The target is an archaeal PRC-barrel domain-containing protein.

Target sequence: MLEEASELMGLQVYTSAGIYLGNVTNLVIDIDKKKVEGLFINETNPLLVEESKAVSVPFRWIQSIGDIIILRYFPKRVSSKKPAAKI

Starting binder: RRVRFVEIEDPDGSIVFAIEDEFEFKSGGKILRILLKRKGEESRKEFLRKAIEALREIKKSGEKFSEEFLEALDILEEALEELLEEEEEEEEQ

All structures and binding outcomes here are computed predictions, not measurements.

## Mutant 1

Q: Binder residues K30, L36 and F65 touch target S6, I29/I31 and L2, respectively. What do K30Q, L36Y and F65A do?

A: The mutant is inferior by the score to the parent sequence, the best design so far. Y36 keeps both contacts, but Q30 and A65 only graze the target, and the binder shifts, losing a backbone hydrogen bond to target A54. Removing the phenyl ring may contribute.

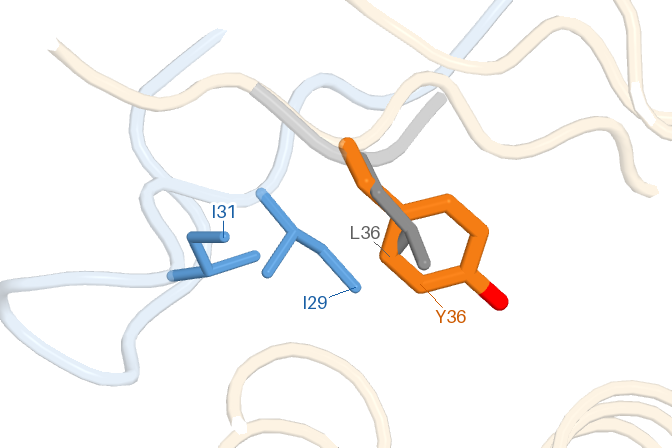
L36Y beside target I29 and I31, with the old side chain gray, the new orange and target residues blue. Each close-up shows one of several predicted models, with close polar atoms joined by dashes; only those that persist from model to model count as bonds in the text.

## Mutant 2

Q: What about F5N, E7F and K30Y? F5 touches target F40/A54, K30 touches target S6, and E7 has no steady partner.

A: By the score, this is inferior. F7 reaches target S56, but N5 loses target A54 and Y30 makes little contact, suggesting a net loss of packing.

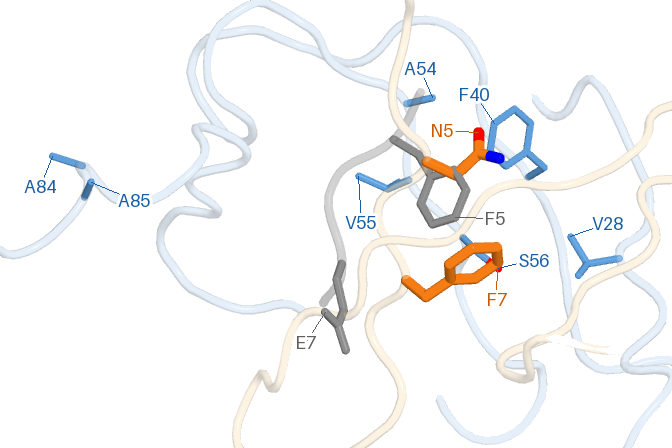
F5N and E7F near target F40, A54 and S56.

## Mutant 3

Q: R38, ending strand 3, rests on target I31, while loop residue G40 lacks steady contact. How do R38S and G40K fare?

A: They are superior by the score and enter the parent sequence. S38 still meets target I31, K40 brushes target D32, and binder K30 gains target E7. These small changes do not clearly explain the gain.

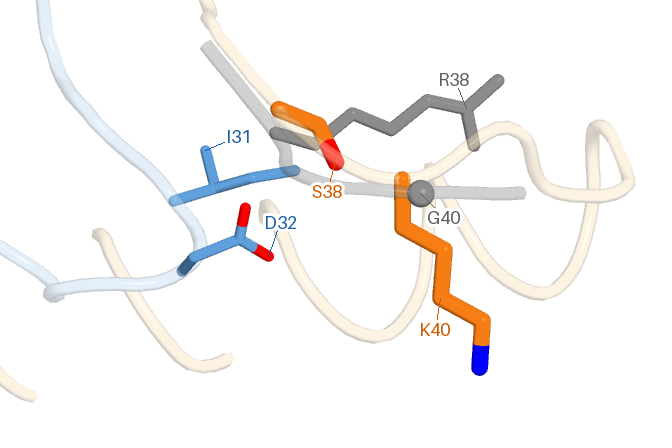
R38S and G40K beside target I31 and D32.

## Mutant 4

Q: K30 contacts target S6/E7, L32 target A5/S6/M9, and R33 target N26/L27. What follows from K30H, L32V and R33T?

A: The result is far inferior by the score. T33 preserves its contacts, but H30 loses a salt bridge to target E7 and the shorter V32 misses target A5. Either loss could matter.

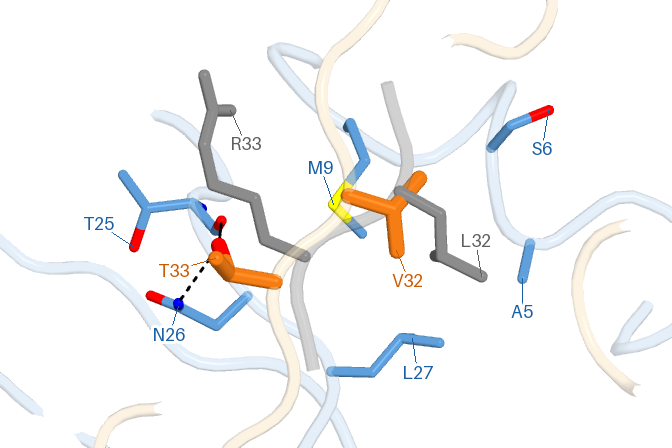
L32V and R33T near target A5, S6, M9 and N26.

## Mutant 5

Q: I8 lies against target F40/V55 and S38 against target I31, while E42 has no steady partner. What do I8L, S38N and E42H bring?

A: They prove inferior by the score. L8 trades target F40 for other hydrophobic partners, N38 keeps its contact, and H42 hydrogen-bonds to target D32. Binder K50 loses its salt bridge to that aspartate, possibly offsetting the gains.

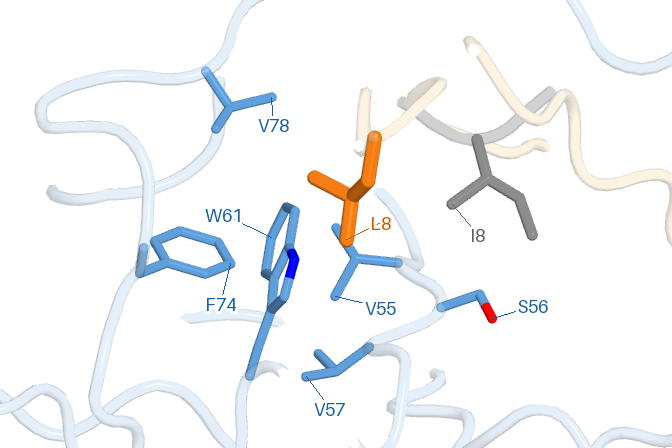
I8L near target V55, W61 and F74, with the old binder overlaid on the new pose.

## Mutant 6

Q: How do K30H, I31D and R33Q perform, where K30 meets target S6/E7, binder I31 skims target S6/M9, and R33 meets target N26/L27?

A: The score rates them inferior. Q33 retains its contacts and D31 remains peripheral. Losing the salt bridge to target E7 while adding negative charge near this acidic stretch may be the cost.

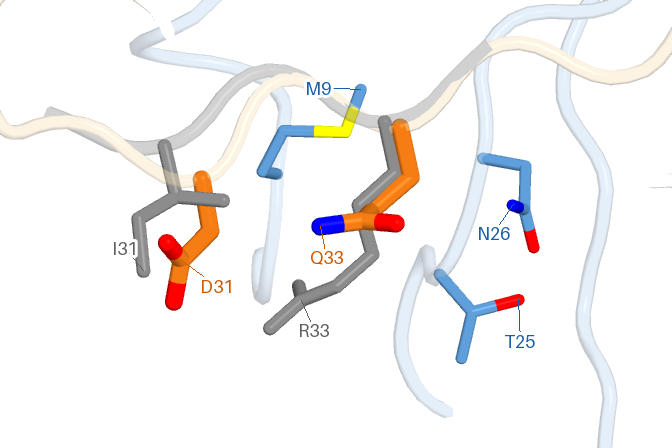
R33Q and I31D near target M9, T25 and N26.

## Mutant 7

Q: E9, in strand 1, has no steady partner, and R33 lies on target N26 and pairs backbones with target L27. What happens with E9N and R33I?

A: This pair is inferior by the score. N9 grazes target V55/S56 and I33 keeps both interactions, so the contacts leave the drop unexplained.

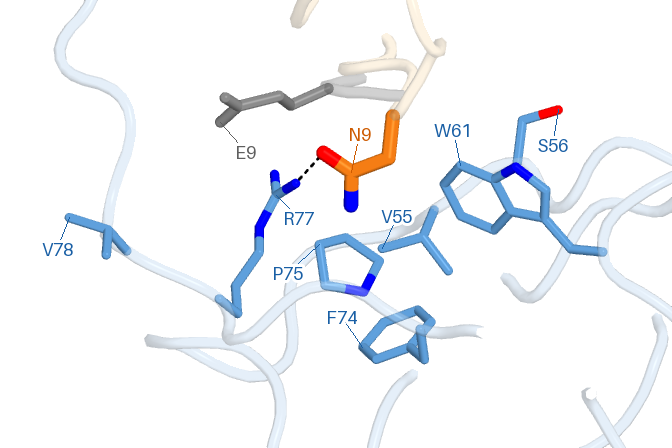
E9N near target V55 and S56.

## Mutant 8

Q: I58, in helix 1, touches target I29/K34/K35. Loop residue S66 hydrogen-bonds to target E3, and E68, in helix 2, skims target S6. What comes of I58L, S66P and E68D?

A: Superior by the score, this mutant becomes the parent sequence. The binder shifts, L58 adds target V36, and P66 rests on target E4/A5. D68 hydrogen-bonds to target S6 and the A5/S6 backbone. Aspartate suits the start of a helix, which may outweigh repulsion from target E4, though no mutation is tested alone.

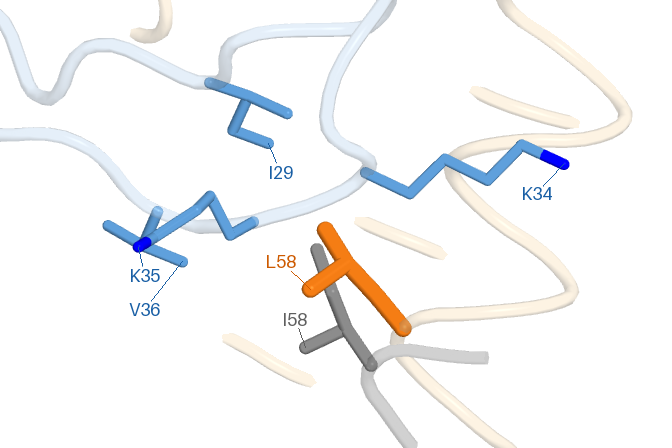
I58L among target I29, K34, K35 and V36.

## Mutant 9

Q: I19 lacks steady contact, E22 hydrogen-bonds to target N26, and L32 sits against target A5/S6/M9/L27. How about I19L, E22D and L32F?

A: They come out inferior by the score. L19 stays uninvolved, D22 loses the hydrogen bond, and F32 loses target L27. Aspartate may be too short and phenylalanine poorly shaped.

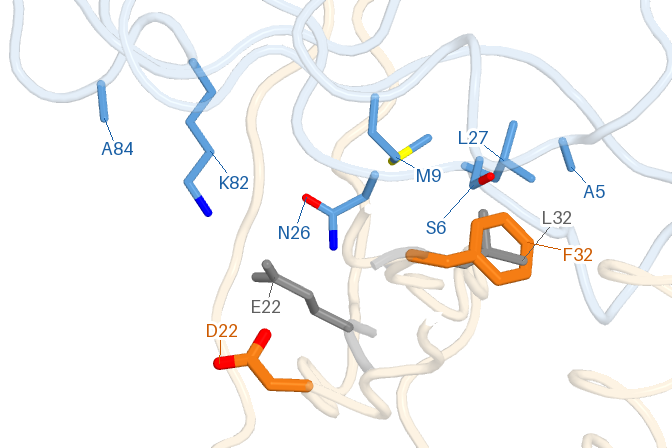
L32F and E22D near target A5, M9, N26 and L27.

## Mutant 10

Q: What do K30M, L32M and P66K do? K30 forms a salt bridge with target E4, L32 covers target A5/S6/M9/L27, and P66 touches target E4/A5.

A: By the score, the mutant is far inferior. M30 loses the bridge and M32 keeps only target S6. K66 bonds to target E3 and E7, apparently too little to replace the hydrophobic packing.

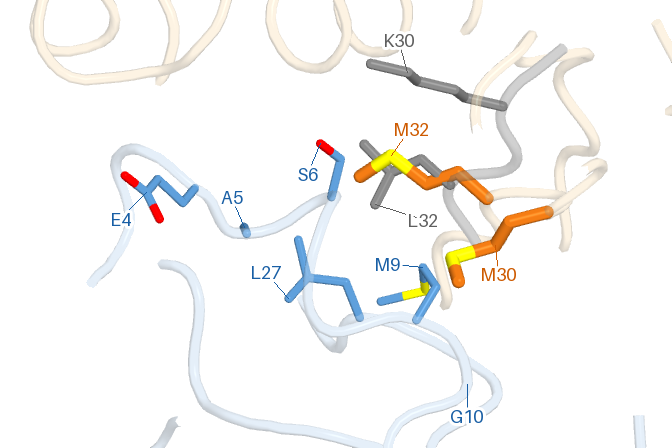
L32M and K30M near target E4, S6, M9 and L27.

## Mutant 11

Q: K30 pairs with target E4, R33 contacts target T25/N26/L27, and L58 touches target I29/K34/K35/V36. Where do K30R, R33M and L58V lead?

A: To a design inferior by the score. R30 moves to target S6/E7, M33 loses target T25, and V58 retains only target K35. Valine probably lacks the reach.

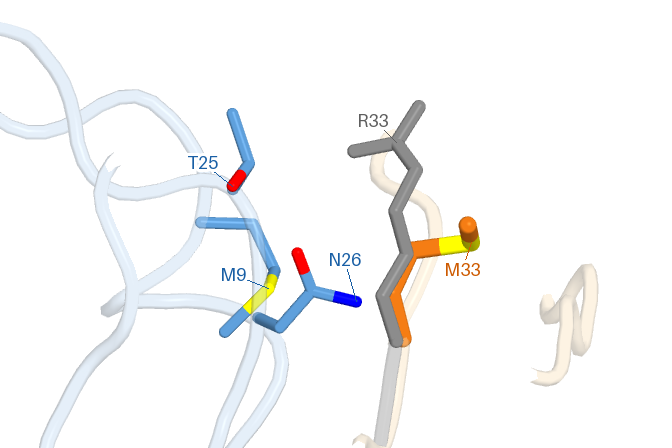
R33M near target M9, T25 and N26.

## Mutant 12

Q: Binder R1, E9 and D10 have no steady target contacts. What is the effect of R1G, E9L and D10E?

A: The trio is superior by the score and joins the parent sequence. G1 stays uninvolved, while L9 and E10 merely brush target S80 and S56. The contacts offer no clear reason.

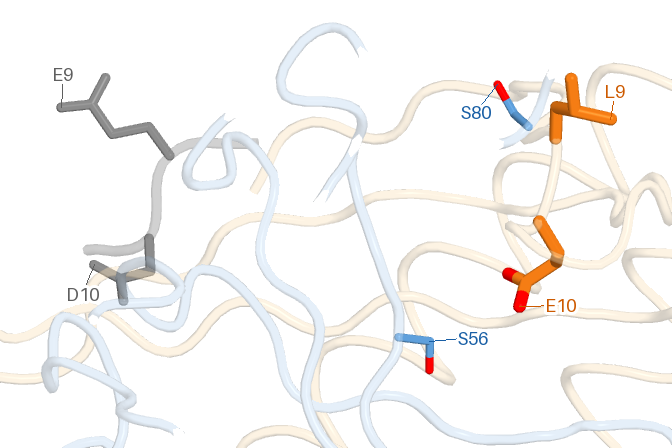
E9L and D10E near target S56 and S80, with the old binder overlaid on the new pose.

## Mutant 13

Q: S38 touches target I31, both it and the K39 backbone hydrogen-bond to target D32, and P66 meets target E4/A5. How do S38R, K39F and P66S fare?

A: The score marks them far inferior. F39 keeps its backbone bond, but R38 loses its hydrogen bond and S66 moves to target E3. Loosening two separate patches may explain the fall.

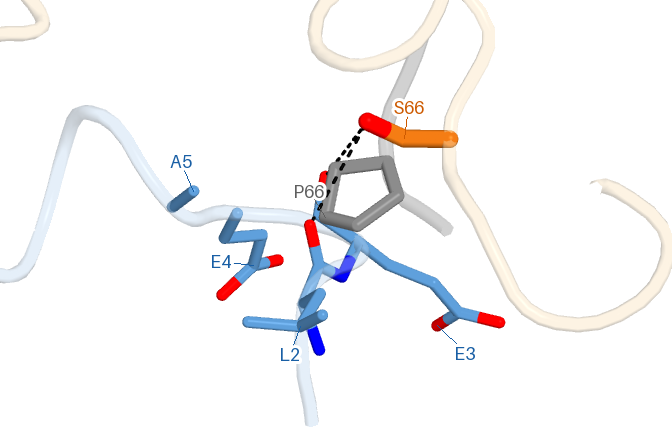
P66S beside target L2, E3, E4 and A5.

## Mutant 14

Q: What about L32F, A54M and F65I, where the binder touches target A5/S6/M9/L27, I31/K34 and V36, respectively?

A: These mutations are far inferior by the score. M54 adds target I29, I65 switches to target L2, and F32 holds only target M9. The ring plausibly fits leucine's site poorly.

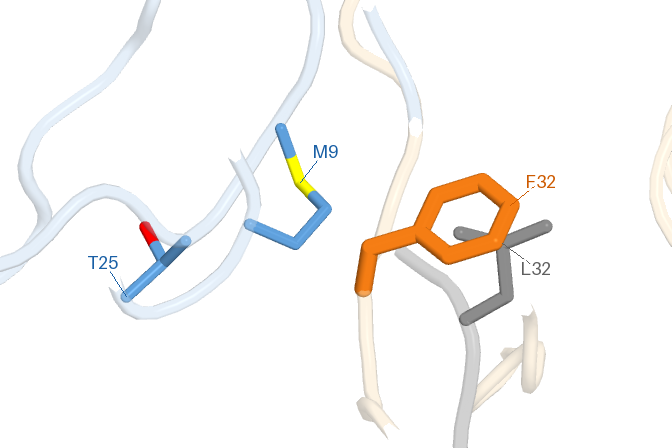
L32F near target M9 and T25, with the old binder overlaid on the new pose.

## Mutant 15

Q: L32 covers target A5/S6/M9/L27. K37 touches target V28, pairs backbones with target I29/I31 and forms a salt bridge with target E37. What do L32W and K37Q yield?

A: A mutant far inferior by the score. W32 loses target M9, and Q37 loses only the salt bridge. Given the earlier replacements of L32, tryptophan seems the likelier cause.

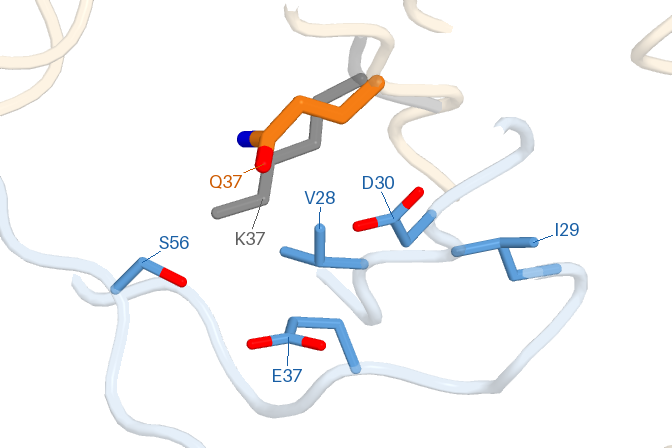
K37Q near target V28, I29 and E37.

## Mutant 16

Q: K40 skims target D32, L58 touches target I29/K34/K35/V36, and D68 engages target E4/A5/S6. What follows the reversions K40G, L58I and D68E?

A: The outcome is inferior by the score. G40 changes little, I58 misses target V36, and E68 keeps the hydrogen bonds but no longer nestles against target E4/A5. Looser packing is a plausible cause.

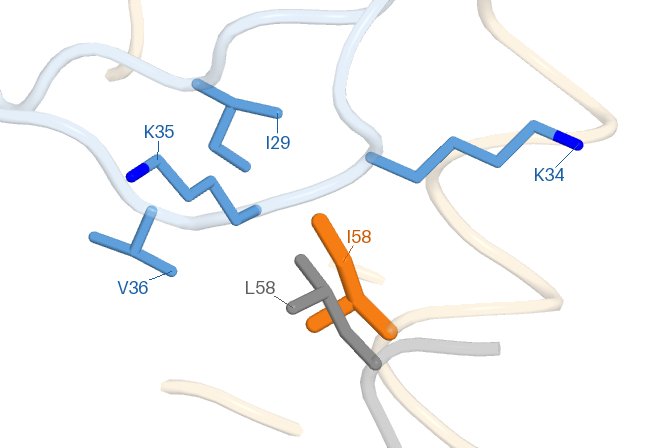
L58I among target I29, K34, K35 and V36.

## Mutant 17

Q: K37 runs along target V28/I29/I31 and pairs with target E37, while A51 touches target I31. How do K37V and A51S perform?

A: They are about level by the score, so the parent sequence stays. V37 loses the salt bridge but keeps the backbone bonds and adds target D30, while S51 only grazes target I31. The bridge therefore seems dispensable.

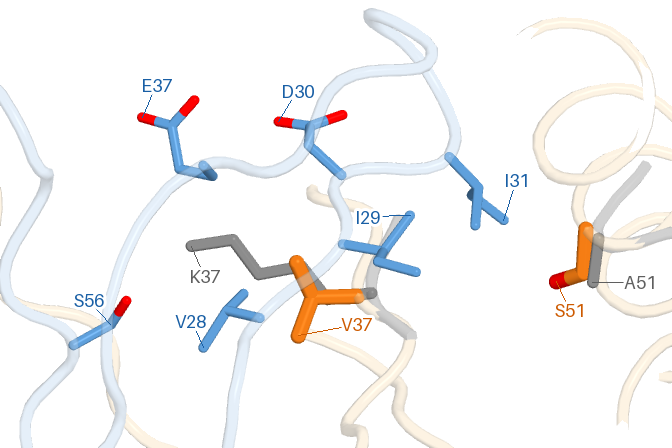
K37V and A51S near target V28, D30, I31 and E37.

## What the predictions favor

The best design, from mutant 12, is far superior to the start by the score. It carries R1G, E9L, D10E, R38S, G40K, I58L, S66P and E68D.

Final binder: GRVRFVEILEPDGSIVFAIEDEFEFKSGGKILRILLKSKKEESRKEFLRKAIEALRELKKSGEKFPEDFLEALDILEEALEELLEEEEEEEEQ

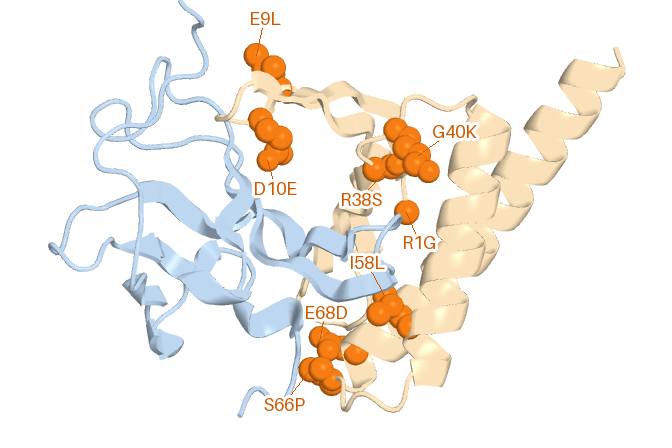
The final complex, with the target pale blue, the binder pale orange and side chains that differ from the start as orange spheres.

The predictions favor a binder strand whose backbone at positions 33, 35 and 37 pairs with target L27, I29 and I31. Around it, hydrophobic binder residues I34, L36, F47, A51 and F69 cover target I29 and I31.

They also favor leucine at binder position 32, against target A5/S6/M9/L27, and at 58, reaching target V36. Compact P66 and D68 suit the start of the target helix, while small, polar S38 and positive K50 complement target D32.

Avoid smaller, aromatic or more flexible side chains at binder position 32, beta-branched ones at 58, and replacing K30, R33 or P66. All appear only in inferior mutants, though always alongside other mutations, so their individual effects on predicted binding remain inferences.